# Nanobody mutations at the helix and strand surface of ZapA

A phenylalanine set among charged side chains on a helix marks this site on ZapA, a cell division protein from Tellurirhabdus. The binder is a nanobody. All structures and effects on binding described here come from computation, not experiment.

Target sequence, possibly a single domain: MGEPLSITIRIAGREYPVRVPAEEEFYLREAARIVNERMKIHRENGWHEDHSILSLVALESVVARLKGEDYANELQKMVAERLTRVDRLVSPVLPH

Starting nanobody: EVQLVESGGGLVQAGGSLRLSCVASGITISNDAMAWYRQPPGNERDWVATIYSGGTKYADSVKGRFTVSRDNAKNTLYLQMNSLEPEDTATYYCWDYDHEIWGQGTLVTVSS

Structure prediction before any mutation:
């Protein structure tokens, strides 16, 4: 429903004007900050070529997403097990 | 010179409140996306809250207790912290996404 916003995202010193829904602005800005931070770390670790550095950041970002998905799946499983346990404890006392 | 300077930190008892300020100089922050981060002792810097043109967003651990705002006339970003807990003890930093600068930090200590 909200109007798209015009914002400028900077990655590796290059500016990218984009139009995005308002609810997306936070994620784009935080992602750009993280990408730039990770690129700085790789430069300090001896990497010099921007394409290689961006490739490393892209790879580590996908790895982090995959691990985050695994963690989220394990949390959902744990919550489901606890809700089933609570349901067993309260069901015999419910009035009909 | 371009800088962000945080203030308002200190020692407060659990359940108390503090308001942090982040004063910008050398830049105007009125249209910038801005954030608060915090670094607990011995830990990594964690995201707390962001204010941007589309609104505000909060980390789950502070939602309902912390409020980010700004006063454009004073070129200042604020963080109102209520119902403080010992786990909120950290050095608090402001960040400007548009100018890509950090403040120097202000220490908040919450005693039980």
């Amino acid at each position: 429903m909200g109007e798209p916003l015009s914002i400028t995202i900077r990655i590796a010193g290059r500016e990218y004007p984009v139009r995005v829904p308002a609810e997306e602005e936070f994620y784009l800005r935080e992602a750009a900050r993280i990408v730039n931070e990770r690129m700085k770390i790789h430069r300090e670790n001896g990497w010099h070529e921007d394409h290689s550095i961006l490739s490393l950041v892209a790879l580590e970002s996908v790895v982090a997403r995959l691990k985050g998905e695994d963690y989220a799946n394990e949390l959902q499983k744990m919550v489901a097990e606890r809700l089933t346990r609570v349901d067993r404890l309260v069901s015999p006392v419910l009035p009909h | 010179e371009v800088q962000l300077v945080e203030s308002g930190g200190g020692l407060v008892q659990a359940g108390g409140s503090l308001r942090l300020s982040c004063v910008a100089s050398g830049i105007t922050i009125s249209n910038d996306a801005m954030a608060w981060y915090r670094q607990p002792p011995g830990n990594e810097r964690d995201w707390v809250a962001t204010i941007y043109s589309g609104g505000t967003k909060y980390a789950d651990s502070v939602k309902g207790r912390f409020t980010v705002s700004r006063d454009n006339a004073k070129n200042t970003l604020y963080l109102q912290m209520n119902s403080l807990e010992p786990e909120d003890t950290a050095t608090y930093y402001c960040w400007d996404y548009d100018h890509e600068i950090w403040g120097q930090g202000t220490l908040v200590t919450v005693s039980s």

Numbering runs sequentially along each chain and follows no antibody scheme. Mutations are always in the nanobody, and each design is compared with the parent, the best design up to that point.

At the start, nanobody W47, T50, Y52 and K57 surround the target's F26. Nanobody Y37 and Y97 hydrogen-bond to target E30 and, with W95, lie against target R33. Binder S53 hydrogen-bonds to target E25, and binder D98 forms a salt bridge with target R29.

## Y52R+Y97R

Y52R+Y97R is expected to reduce affinity sharply, and the complex cannot be modelled reliably. In the parent, Y52 rests against target E25 and F26, while Y97 lies along target R29 and R33. An arginine at 97 would face these positive charges, a plausible but unisolated cause.

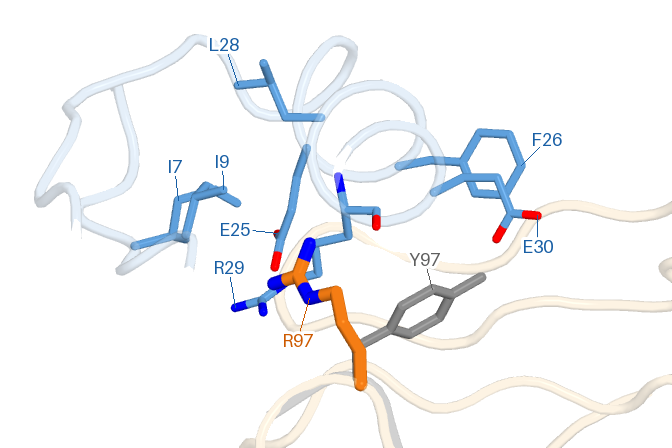
Y97R laid onto the parent's pose near target E25, F26, R29 and E30, with the old side chain gray, the new one orange and target residues blue. In every panel, a dashed line is a polar contact in that particular model; the text goes by what most predictions agree on, which may be fewer bonds.

## A33V+Y52G

A large drop in affinity is expected from A33V+Y52G, which yields no dependable binding mode. Glycine removes the ring that covers target E25 and F26, and valine adds bulk where A33 meets target R29. Either could be responsible.

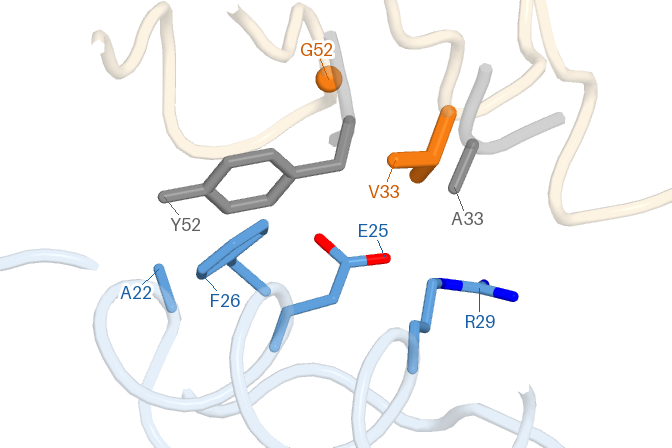
A33V+Y52G beside target A22, E25, F26 and R29.

## Y52L+E100D

Y52L+E100D is expected to enhance affinity and becomes the parent. Leucine keeps the tyrosine's contacts with target E25 and F26. Where E100 only grazes target R10 and N36, the shorter D100 forms a salt bridge with R10, and the backbone of binder D98 gains a hydrogen bond to that arginine. The two mutations' shares cannot be separated.

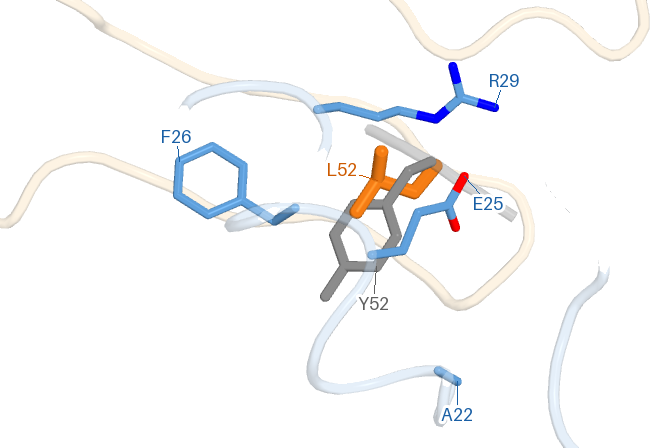
Y52L beside target A22, E25, F26 and R29.

## Y97R+D100E

With Y97R+D100E, affinity is expected to fall steeply, and the nanobody has no trustworthy placement. Both the tyrosine's hydrogen bond to target E30 and the aspartate's pairing with target R10 are at stake. Since the starting design accommodates E100, suspicion falls mainly on placing R97 among the target's arginines.

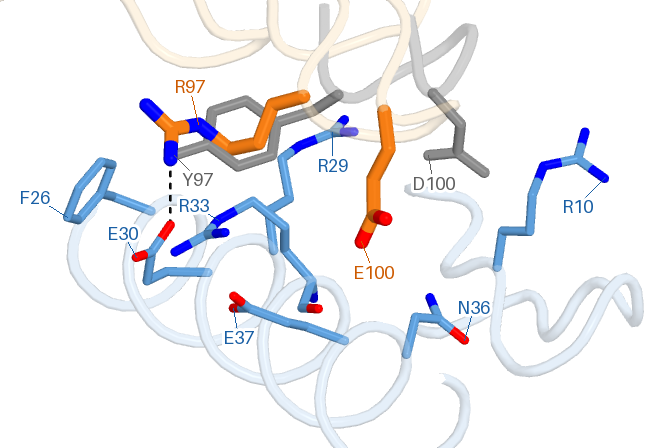
Y97R+D100E near target R10, R29, E30, R33 and N36.

## D98Y

D98Y is expected to reduce affinity greatly, leaving the docking uncertain. It removes the negative charge that pairs with target R29, and in this parent the larger ring apparently finds nothing to compensate.

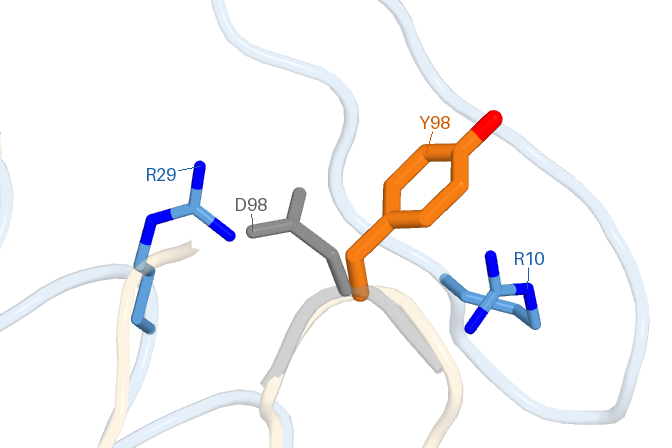
D98Y laid onto the parent's pose near target R10 and R29.

## G54R

G54R is expected to enhance affinity and is carried forward. Glycine hardly reaches target E25, whereas arginine lies against target L5 and A22 and hydrogen-bonds to the backbone of target E3. Its long chain and polar tip seem to extend CDR2 onto unused surface.

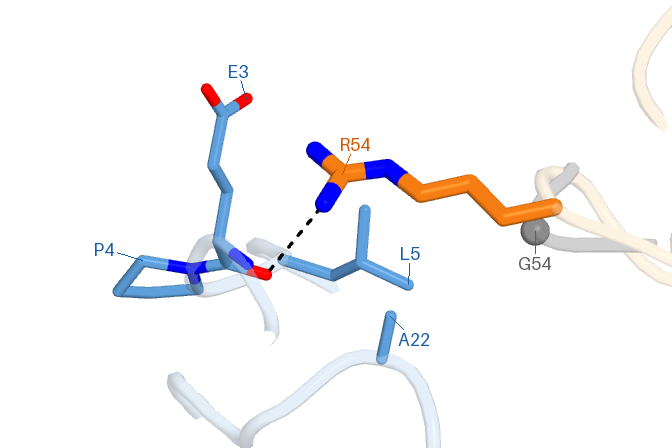
G54R beside target E3, P4, L5 and A22.

## L52G+S53T

Lower affinity is expected for L52G+S53T. T53 keeps the hydrogen bond to target E25, adds a backbone one and touches target L5, while binder K57 bonds to target Y27. G52, however, loses target F26 and only brushes E25, which probably outweighs those gains.

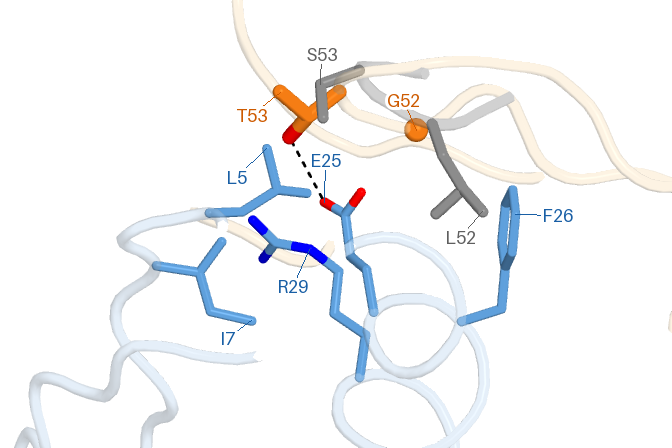
L52G+S53T near target L5, I7, E25, F26 and R29.

## T50E

T50E is expected to reduce affinity severely, and no credible complex emerges. T50 sits against target F26, so glutamate would probably bury a charge beside a nonpolar ring.

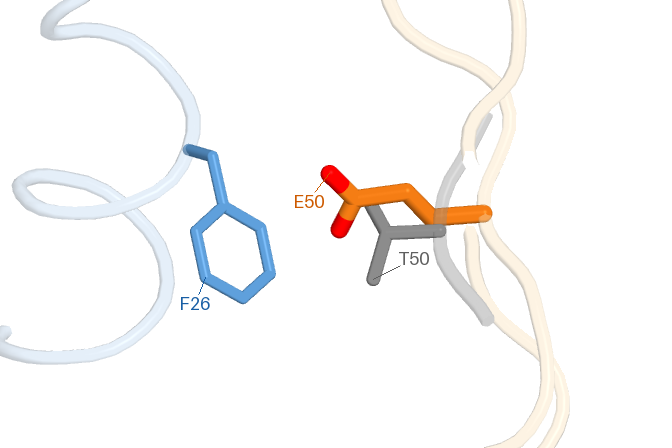
T50E beside target F26.

## L52V

For L52V, the expectation is reduced affinity. Valine still touches target E25 and F26, and hydrogen bonds appear from the binder's S53 backbone to E25 and from its K57 to target Y27. Binder R54, though, loses its bond to target E3, suggesting that the shorter side chain reseats the loop.

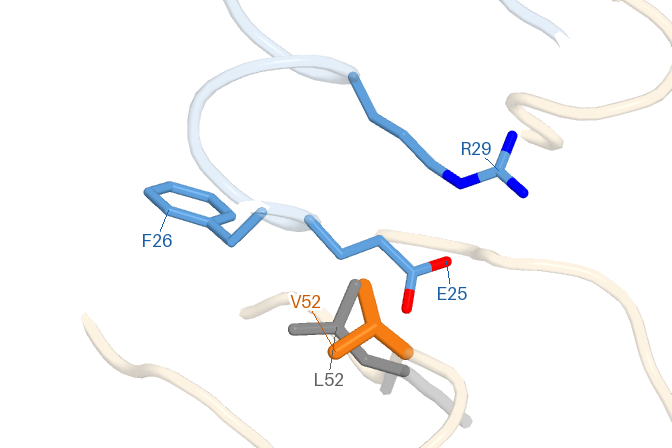
L52V beside target E25, F26 and R29.

## K57Y+D100Q

K57Y+D100Q is expected to cost a great deal of affinity, with no well-defined pose. A rigid ring replaces the flexible lysine on target F26, and neutral glutamine cannot keep the salt bridge to target R10. Neither effect is isolated.

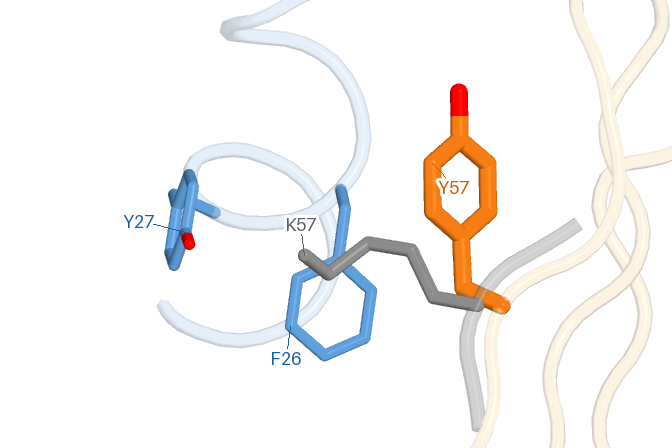
K57Y laid onto the parent's pose near target F26 and Y27.

## R54H+Y97H

Affinity is expected to drop sharply with R54H+Y97H, whose position on the target is unresolved. Both histidines are shorter than the residues they replace, so H54 may fall short of the target's E3 backbone and H97 of its E30.

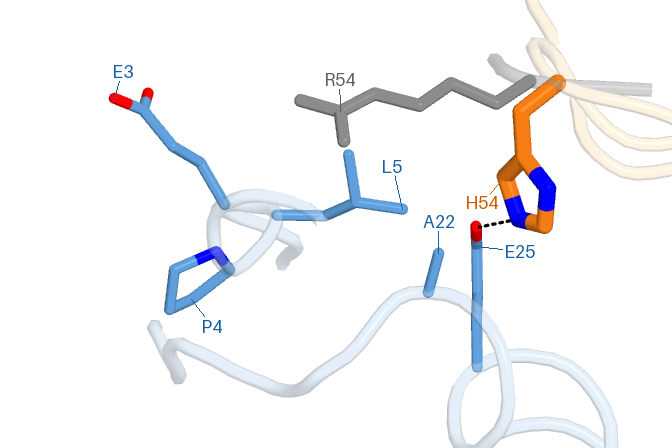
R54H near target E3, P4, L5, A22 and E25.

## W95F+D98Y

W95F+D98Y is expected to enhance affinity, making it the new parent. F95 keeps the contact with target R33. Y98 gives up the salt bridge to target R29 and settles on the strand residues T8, R10 and E15, hydrogen-bonding to E15. Binder D100 trades its salt bridge with R10 for contact with target N36, and the binder's S53 backbone bonds to target E25.

D98Y alone has the opposite predicted effect, so the smaller ring at 95 may let CDR3 reach the strands. The earlier parent also lacks R54, which makes the comparison imperfect.

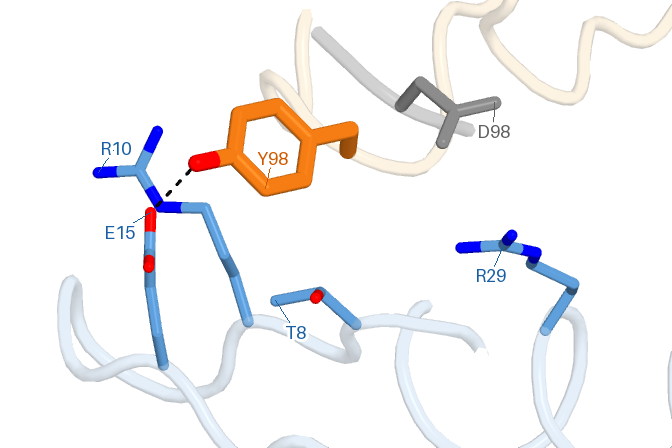
D98Y beside target T8, R10, E15 and R29.

## L52F

A large reduction in affinity is expected from L52F. Phenylalanine still meets target E25 and F26, but binder S53 and R54 lose their hydrogen bonds to target E25 and E3. Binder R45 gains a salt bridge with target E37 while coming close to the like charge of target R33. The starting design tolerates tyrosine at 52, but here the ring seems to shift the nanobody.

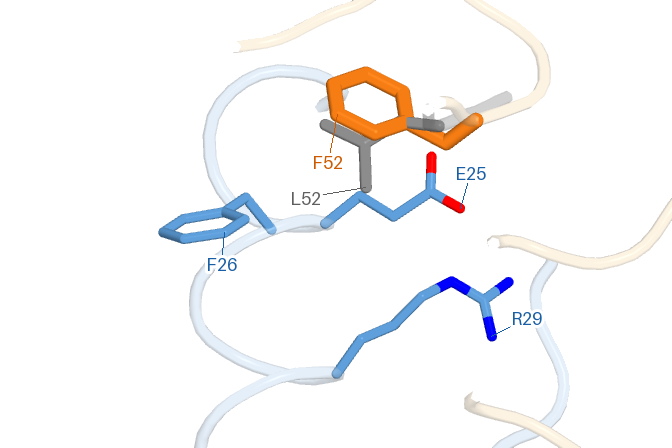
L52F beside target E25, F26 and R29.

## K57Y+F95I

K57Y+F95I is expected to reduce affinity heavily and gives no reliable pose. Isoleucine removes the aromatic face from target R33, and tyrosine may crowd target F26. Both designs containing K57Y fare poorly in prediction, but each carries another mutation.

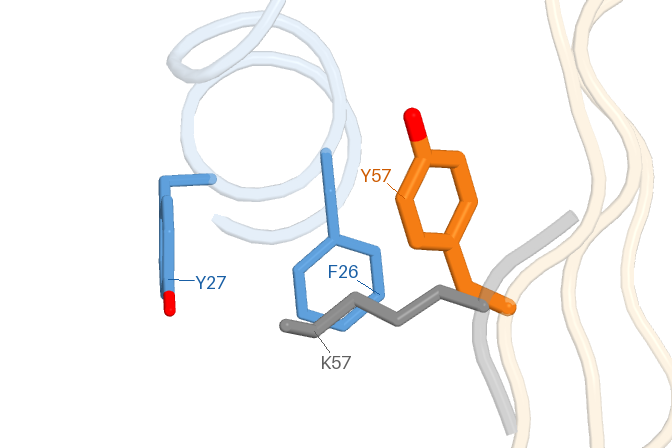
K57Y laid onto the parent's pose near target F26 and Y27.

## L52G+Y98D

L52G+Y98D is expected to leave affinity far lower. D98 regains the salt bridge with target R29 but abandons target T8, R10 and E15. G52 no longer covers target F26, and binder Y97 loses its packing against target E30. The restored charge pair apparently cannot repay so much lost surface.

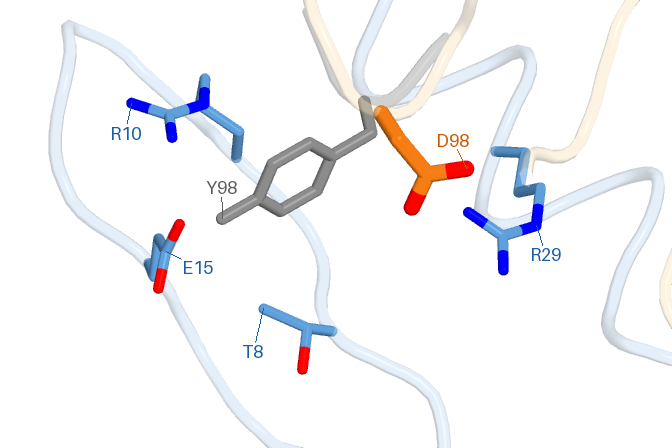
Y98D near target T8, R10, E15 and R29.

## L52E

With L52E, a steep loss of affinity is expected, and no convincing complex forms. Leucine lies against target E25 and F26, where glutamate would face a like charge and a nonpolar ring.

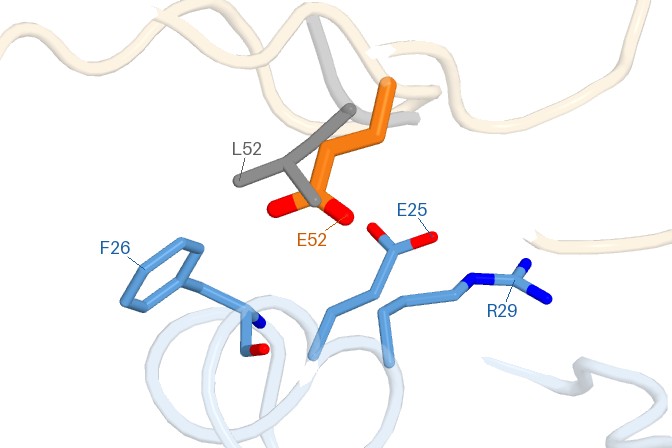
L52E laid onto the parent's pose near target E25, F26 and R29.

## Y98F

Y98F is expected to leave affinity about the same, and the parent keeps Y98. Phenylalanine loses the hydrogen bond to target E15 but still covers target T8, R10 and E15. The ring therefore seems to matter more than the hydroxyl.

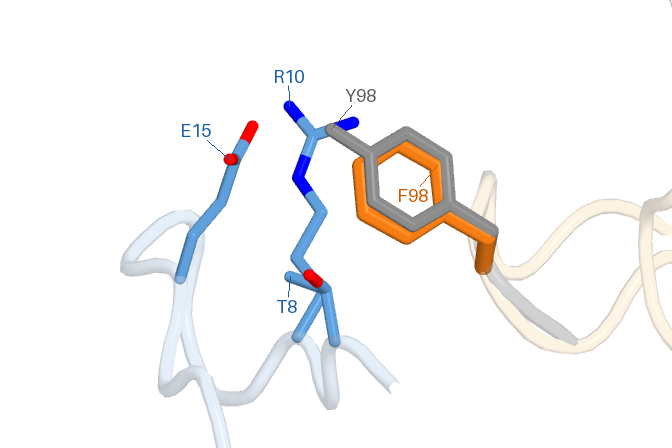
Y98F beside target T8, R10 and E15.

## F95W+Y98F

F95W+Y98F is expected to reduce affinity drastically, and the binding mode becomes uncertain. Y98F alone changes little, which points to the tryptophan replacing F95 at target R33. As with D98Y alone, W95 appears to conflict with an aromatic residue at 98.

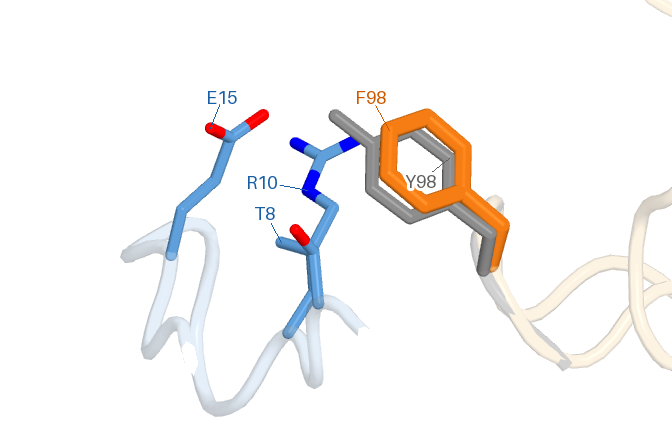
Y98F laid onto the parent's pose near target T8, R10 and E15.

## Final design

The best design is Y52L+G54R+W95F+D98Y+E100D. It is expected to have far higher affinity than the start, although its modelled interface is only moderately confident.

Final nanobody: EVQLVESGGGLVQAGGSLRLSCVASGITISNDAMAWYRQPPGNERDWVATILSRGTKYADSVKGRFTVSRDNAKNTLYLQMNSLEPEDTATYYCFDYYHDIWGQGTLVTVSS

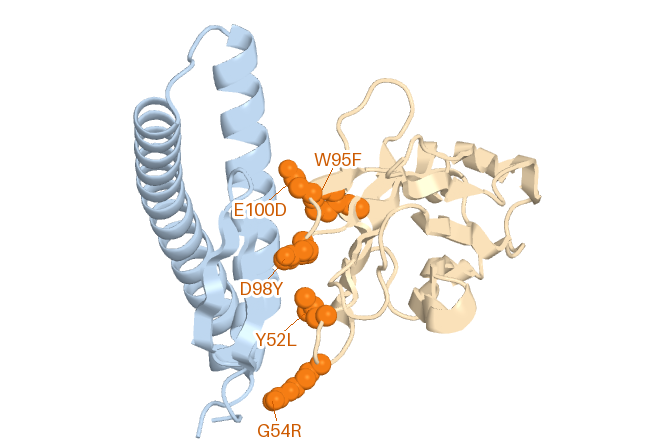
The whole final complex, with ZapA pale blue, the nanobody pale orange and side chains that differ from the start as orange spheres.

## What ZapA wants from a binder

Around target F26, the predictions favor a close, largely nonpolar cradle of nanobody W47, T50, L52 and the chain of K57. Leucine suits position 52 better than valine or phenylalanine, and designs with glycine or a charge there, or glutamate at 50, do poorly. Nearby, binder S53 hydrogen-bonds to target E25, and a long arginine at 54 is favored for reaching target E3 and L5.

Along target R29, E30 and R33, the models favor aromatic residues: nanobody Y37, F95, Y97 and W102. Every design replacing Y97 has much lower predicted affinity, though none changes it alone, and a positive charge there looks best avoided.

On target T8, R10 and E15, the predictions favor tyrosine or phenylalanine at nanobody position 98, provided that 95 is phenylalanine rather than tryptophan. With that pairing, covering the strands appears to be worth more than the salt bridges to target R10 and R29 that it displaces.